# Fitting a minibinder to the polar face of a DUF2807 protein

A surface rich in charges and amides is awkward to bind, because every polar group a binder covers must give up water and find compensation. The site on this DUF2807 domain-containing protein from Bacteroidota poses that problem: its strands carry lysine, arginine and glutamine, while the adjoining loops mix acidic and greasy side chains.

Target sequence: MTTTKGNGILMQKMMPVSSFLHLHLSVNGQVELYQSDEERVEFEADENLIDYVTATNSGRTLYVTAEAGYRGLDFTSLKVKVYFRQLAKMYVRCEHGDVISKTPISQSCPFEVKIQSGGNVILQVEVPALKMLIQSHGDVILRGKCIEADIKTQAEGNLFARELIAEDVRIRNMSEGNVEVMSNRTISIAHFGEGYVHYYGNGKLIDVNQKGEGEIIHKRLIL

Starting 63-residue minibinder: MSKFYDKKKFSKKIKELLKEAGITLPEDLDVDNDLFDLVMDNYGKVSNEELKKKVKFLAKRIQ

Co-folded model of the target and the binder:
């Protein structure tokens, strides 16, 4: 119930971190992801609140949080830059604010993402396999390339992934938002939501299960 | 914890779909992602009797 307000005097804090493969984001602000040879977290926040912003290693997980552990923090501005080498898993728990990859997330290992967010999540990935669970009111925008994409949507936000060049796509959609995807080889769609599902590319629809009223439409760009 | 994700509303949707197929789950059974996947992959594609068998088998494993 008690909320501490930021004083509007912005300070910066850099935290070197230990090696991690899993990223847990629990912050309400702008988050930027940078693939780098160095692992660190940089914060910019109100002077009176910046000491509540932490990056803590536990096992292979880096926890990035901006909470007092009991009550709300009302930043006038919170910006977070996360520098990582590789990400096997990411968990986004952000009531507002965007999470944006500012570089591609390029790696030879699979990438698994769970999103519980009120803001937008914008990712560019170059991974062999992408697995995503979306429980978000905000939009999820995906671009890049992968071999396999397995995406579940269970909330209200849109999924815009027609610029994610994928060979095989599995969509399980039970959300109110719209879905856009593309595939080059195969696509399977379970659609129990109210938004549309538009799929692009030359992938063959090898399985379909529709219960919702939103249309499933194959969009052809060349004919 | 999250105001933008309502697990109870989501669980109700799954249970209502199954009820339309003649399948009633225990009220205290939480809908997990395995049950979500089973319903999304099978509802309307297999007979309601076959769906019921699959759901009951999975529900025992969840509890």

All structures here are computer models, and the outcomes are predictions drawn from them, not measurements. Each mutant is made from the best design so far and compared with it.

## The N-terminal loop and the helices

The first mutant combines Y5->R, F36->Y and V39->T. The binder's Y5 rests against the target's Q135; in helix 2, F36 lies across the target's K152, Q154, R172 and M174, and V39 grazes F192 and N209. The complex is predicted to bind far less tightly, with no reliable placement of the binder. All three mutations add polarity, but their effects cannot be separated.

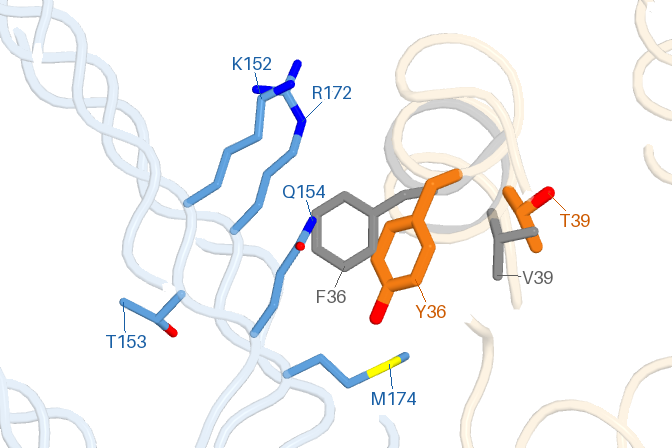
F36->Y and V39->T overlaid on the earlier pose near target K152, Q154, R172 and M174, with old side chains gray, new ones orange and target residues blue. Here and below, any dashes link polar atoms that lie close in one sampled model; the description keeps to bonds found in a majority of the models.

Next come N33->P and F36->R in helix 2, where N33 hydrogen-bonds to the target's Q154 and F36 covers the neighboring patch. In simulations this mutant binds far less favorably and finds no convincing pose. Proline may disturb the helix, and arginine would bring positive charge toward the target's K152 and R172.

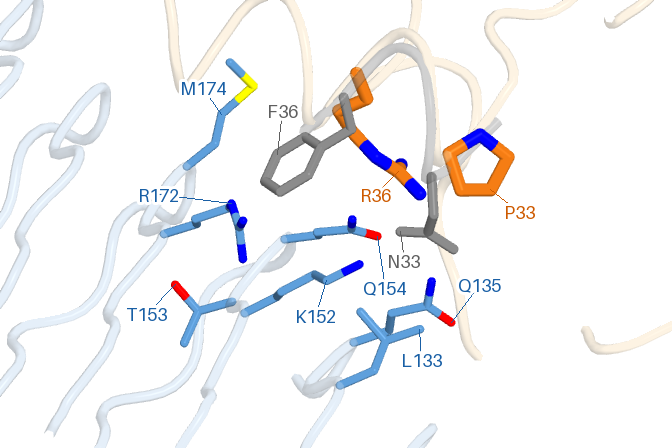
N33->P and F36->R overlaid on the earlier pose near target K152, Q154 and R172.

F4->Y, L17->Y and K45->Y span the interface. F4 nestles among the target's C94, E95, Q116, S117 and H137, L17 in helix 1 meets F192 and K211, and the loop residue K45 pairs with D207. The modeled interface binds much worse, and its geometry is uncertain. Crowding or the loss of lysine's charge could be responsible.

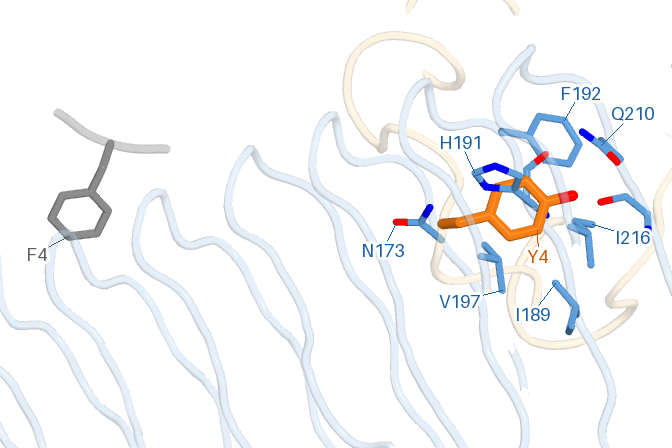
F4->Y overlaid on the earlier pose, with target residues including N173, F192 and N209.

Y5->F removes a hydroxyl from the ring touching the target's Q135, while N48->V changes a helix 3 residue with no lasting target contact. Introducing the pair raises predicted affinity, and this becomes the best design so far. F5 reaches the target's Q154 and A155 as well as Q135, perhaps because a ring without a hydroxyl is easier to bury. V48 stays off the interface, though an indirect contribution remains possible.

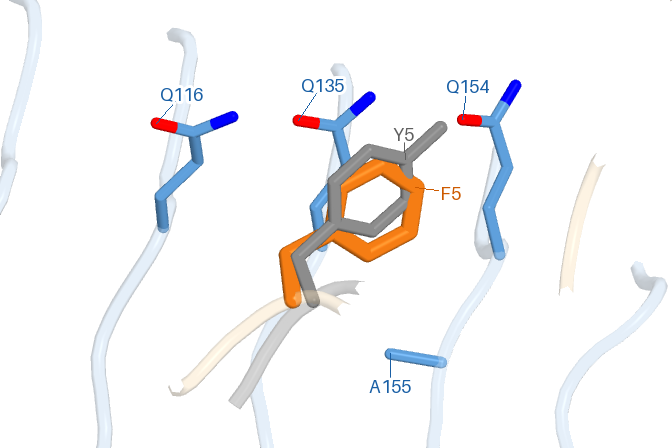
Y5->F beside target Q116, Q135, Q154 and A155.

## The flank around the target's F192 and K211

F5->Y restores the hydroxyl on the ring meeting the target's Q135, Q154 and A155. With it come E20->H, at a salt bridge to the target's K211, and Y43->W, at a loop ring against F192 and K211. The models suggest a far less potent binder. W43 keeps the old contacts, but Y5 retreats to Q135 alone and H20 disengages, making those two the likelier causes.

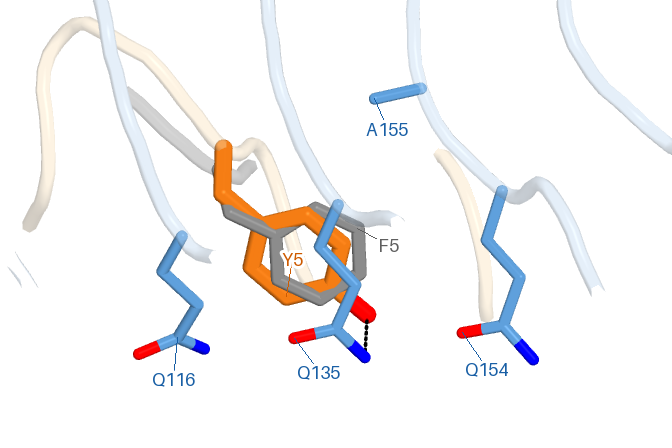
F5->Y beside target Q135, Q154 and A155.

L17->I reshapes the side chain against the target's F192 and K211, and D30->I alters a loop residue with no persistent target contact. The complex is predicted to bind about as tightly as before, so neither mutation is kept. I17 meets the same partners and I30 remains unengaged, suggesting that either branched hydrocarbon serves at position 17.

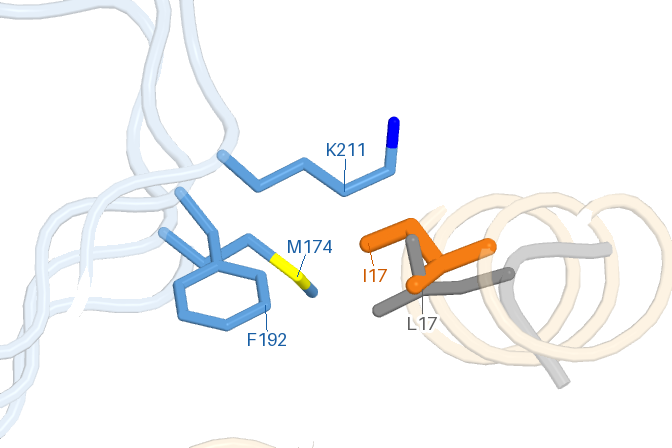
L17->I near target M174, F192 and K211.

Y43->N and K45->T shorten two loop residues. Y43 leans on the target's F192 and K211 and hydrogen-bonds to N209 through backbone, while K45 pairs with D207. In simulations the mutant binds far less favorably, without a dependable pose. Giving up a broad ring and a charge pair together probably leaves this end poorly anchored.

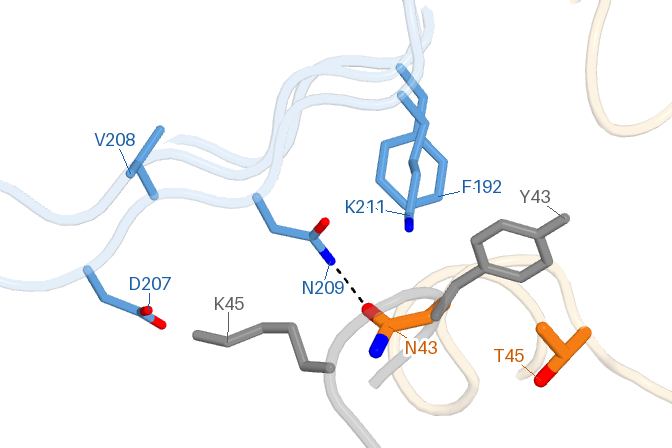
Y43->N and K45->T near target F192, D207, N209 and K211.

## The charged patches

M1->Y changes the terminal residue brushing the target's E95, and D37->W replaces a helix 2 acid paired with its K152 and R172. The interface is predicted to bind much worse. Y1 makes no sustained contact. W37 lies against the target's K152, Q154 and R172 but cannot balance their charges, and the binder's L17 and E20 lose K211. Added bulk seems a poor substitute for those salt bridges.

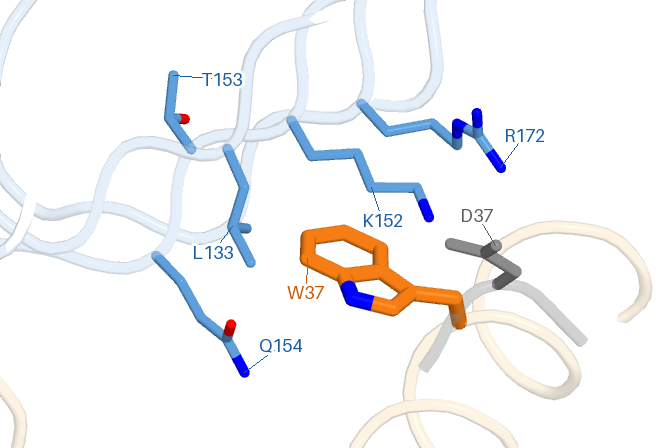
D37->W beside target K152, Q154 and R172.

F5->V, F10->Y and F36->D change three rings: F5 by the target's Q135, Q154 and A155, F10 of helix 1 on Q154, and F36 over the patch between K152 and M174. Introducing them lowers predicted affinity. Yet new bonds appear: V5 makes a backbone hydrogen bond with the target's H137, Y10 hydrogen-bonds to E176, and D36 pairs with K152. These apparently fail to repay the lost ring packing and the broken salt bridges of the binder's K9, K13 and E20.

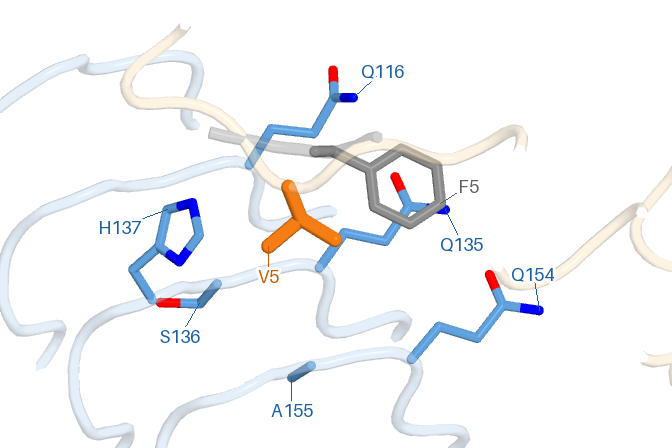
F5->V near target Q135, S136, H137 and Q154.

K9->E reverses a helix 1 charge paired with the target's E156 and E176, while F10->Y adds a hydroxyl beside Q154. The mutations may render the binder far less potent, according to the models. Y10 keeps the packing and gains a hydrogen bond to the target's Q154, whereas E9 loses contact. Repulsion between acids is the likeliest explanation.

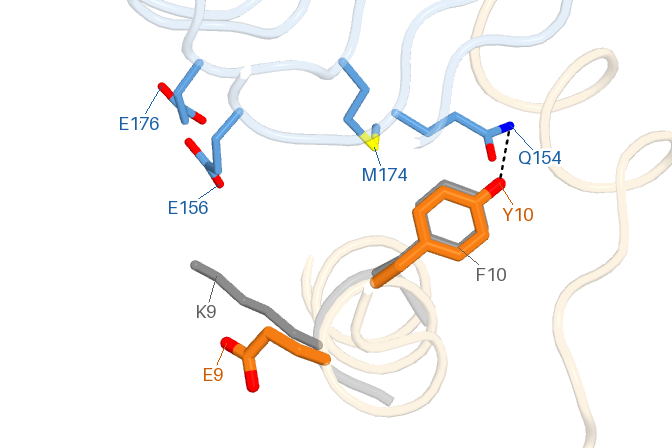
K9->E and F10->Y near target Q154, E156, M174 and E176.

K9->R alters that same salt-bridging residue, alongside F36->E at the central ring and M40->L, where methionine touches the target's R172, N173, M174, A190 and F192. The complex is predicted to bind less tightly. R9 keeps its acidic partners. E36 pairs with the target's K152 but leaves R172 and M174, and L40 misses N173 and A190, so thinner packing along helix 2 plausibly explains the loss.

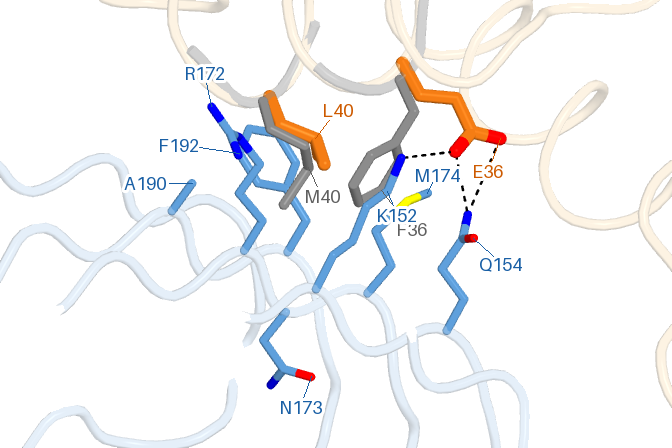
F36->E and M40->L near target K152, R172, M174 and A190.

## The rings around the target's Q154

F5->L and F10->M replace two rings touching the target's Q154, and E20->D shortens the acid paired with its K211. In simulations the mutant binds far less favorably. M10 still meets Q154, but L5 only skims the target's Q116, Q135 and H137, and D20 has no stable partner. Shape and reach seem to matter even when greasiness or charge is conserved.

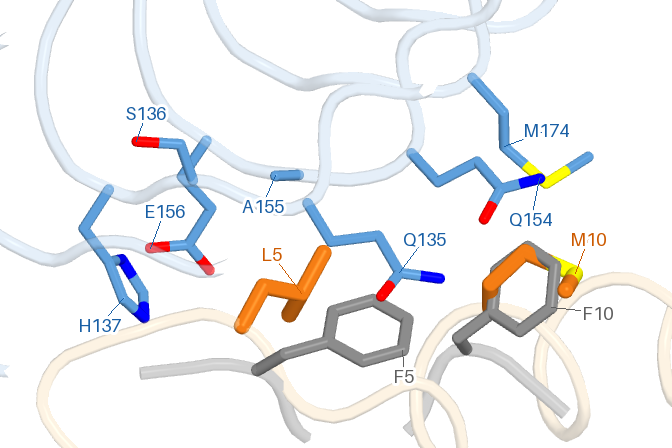
F5->L and F10->M near target Q135, Q154 and M174.

F5->R and F36->P remove the rings over the target's Q135 and M174, respectively, while D37->E lengthens the acid paired with K152 and R172. The modeled interface binds much worse, and no trustworthy pose emerges. Proline within helix 2 is a natural suspect, and the result says little about glutamate alone.

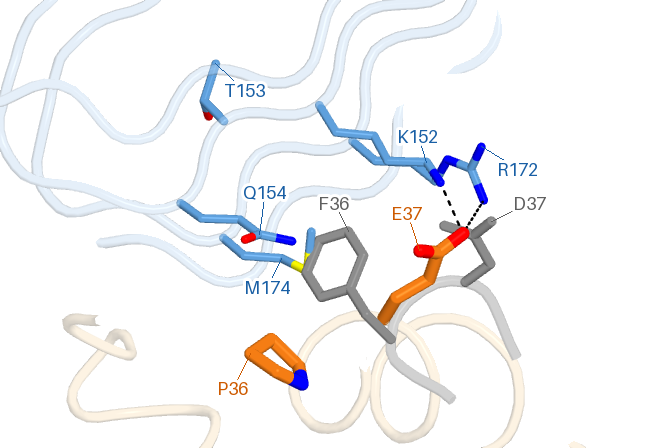
F36->P and D37->E near target K152, Q154 and R172.

F5->S and F36->D put small polar groups in place of those same rings, both of which touch the target's Q154. Introducing them sharply lowers predicted affinity. S5 loses contact, and D36 again bonds to the target's K152 and Q154. The earlier mutant with D36, V5 and Y10 suffers less, hinting that some packing at position 5 is worth retaining.

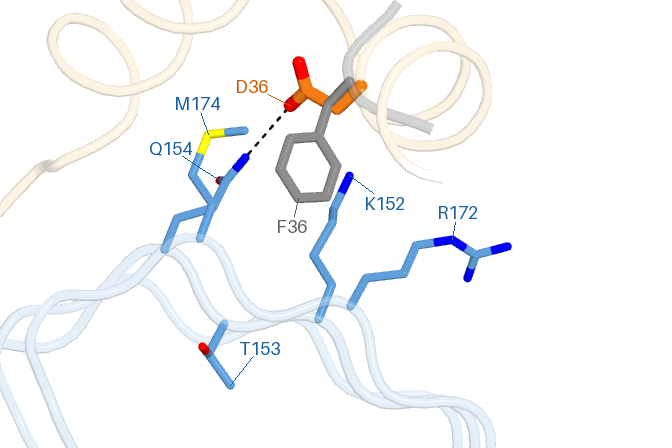
F36->D beside target K152, Q154, R172 and M174.

F5->Y and F36->W enlarge these two rings, and K45->R changes the base paired with the target's D207. The models point to a less potent binder. W36 and R45 keep their partners, while Y5 hydrogen-bonds to the target's Q135 but leaves Q154 and A155. The binder's L17 and E20 also lose K211, so larger side chains may shift the whole fit.

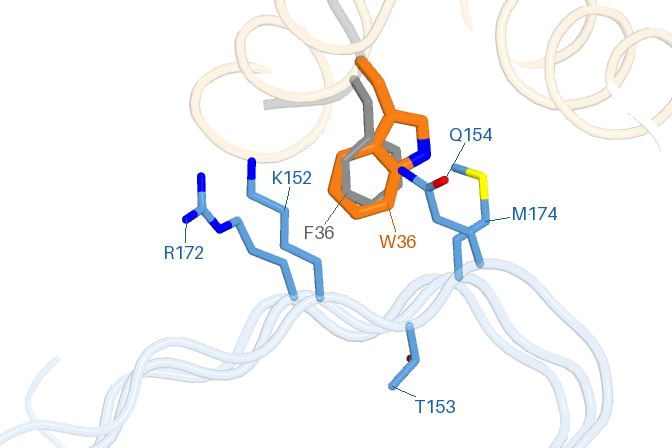
F36->W beside target K152, Q154, R172 and M174.

## The edges and center of the site

M1->G trims the residue grazing the target's E95, L17->I revisits the contact with F192 and K211, and G44->N changes a loop residue with no regular partner. The complex is predicted to bind more tightly, and all three mutations enter the best design so far. G1 makes a backbone hydrogen bond with the target's R93, I17 keeps the old contacts, and N44 lightly touches N209 and Q210. Since L17->I appears earlier in a neutral mutant, the gain more likely comes from position 1 or 44.

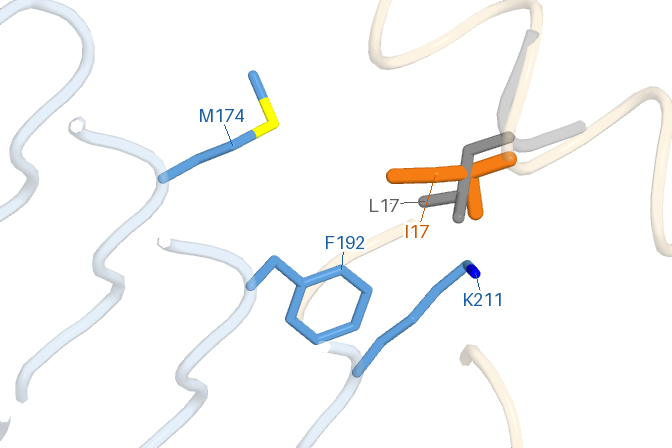
L17->I near target M174, F192 and K211.

N33->D, M40->A and K45->L follow. N33 hydrogen-bonds to the target's Q154, M40 spans R172, N173, A190 and F192, and K45 engages D207, V208 and N209. In simulations the mutant binds far less favorably and cannot be placed with confidence. Alanine probably leaves a gap, and leucine cannot form a salt bridge, but neither is tested alone.

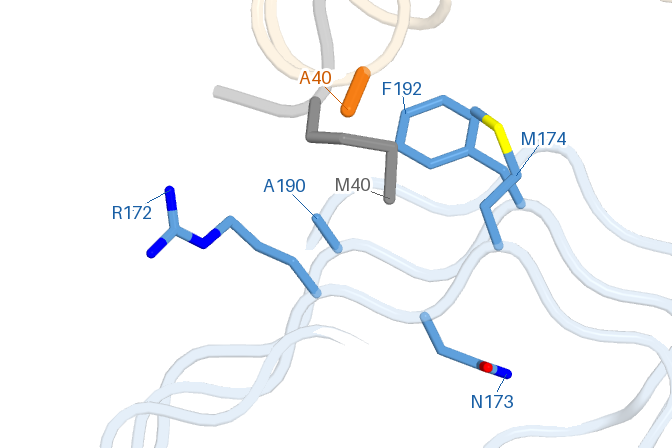
M40->A near target R172, N173, A190 and F192.

F10->Q and F36->Q put amides in place of rings that both touch the target's Q154 and M174. The interface is predicted to bind worse. Q10 hydrogen-bonds to the backbone of the target's Q154, and Q36 to K152 and Q154, while the binder's K9 loses E156. Such bonds may merely replace those made with water, leaving the lost ring surface uncompensated.

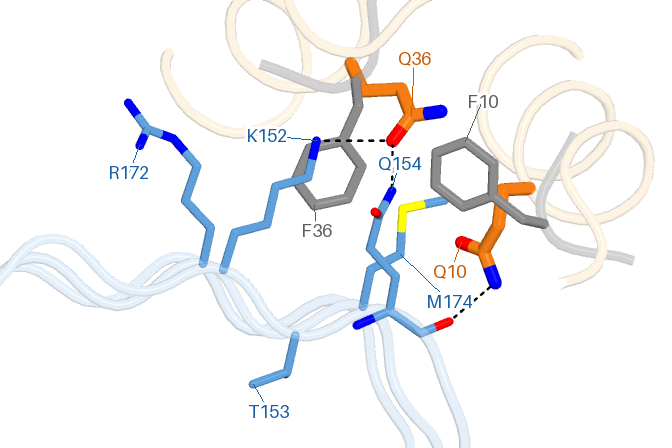
F10->Q and F36->Q near target K152, Q154 and M174.

## What this target wants

The best design overall carries M1->G, Y5->F, L17->I, G44->N and N48->V. It is predicted to bind far better than the starting design, with a confidently modeled interface.

Final sequence: GSKFFDKKKFSKKIKEILKEAGITLPEDLDVDNDLFDLVMDNYNKVSVEELKKKVKFLAKRIQ

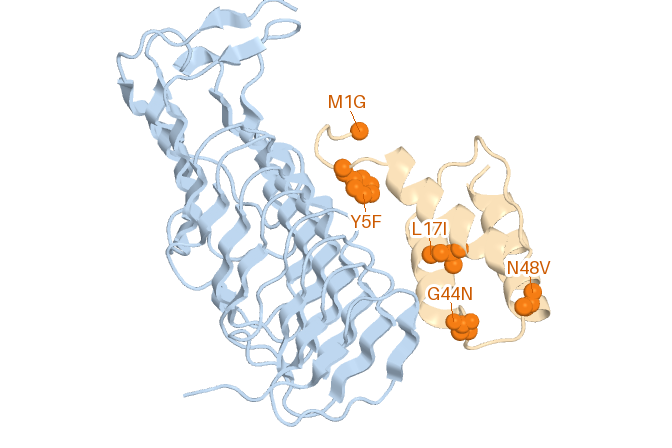
The whole final complex, with the target pale blue, the binder pale orange and side chains that differ from the start as orange spheres.

Although the site is polar, the predictions favor covering its center with hydrophobic side chains: the binder's F4 near the target's H137, and F5, F10 and F36 around Q154. Toward the target's F192, they favor the reach of M40, a ring at 43, and leucine or isoleucine at 17.

Around this packing, they favor complementary charges: K9 facing the target's E156 and E176, E20 facing K211, D37 and D41 facing the basic patch of K152, R170 and R172, and K45 facing D207. Glycine at 1 and asparagine at 44 may help at the edges.

The predictions disfavor trading central rings for polar groups, even ones that form new bonds, as well as removing paired charges or putting proline in helix 2. Because every mutant combines several mutations, these preferences are inferences from recurring patterns.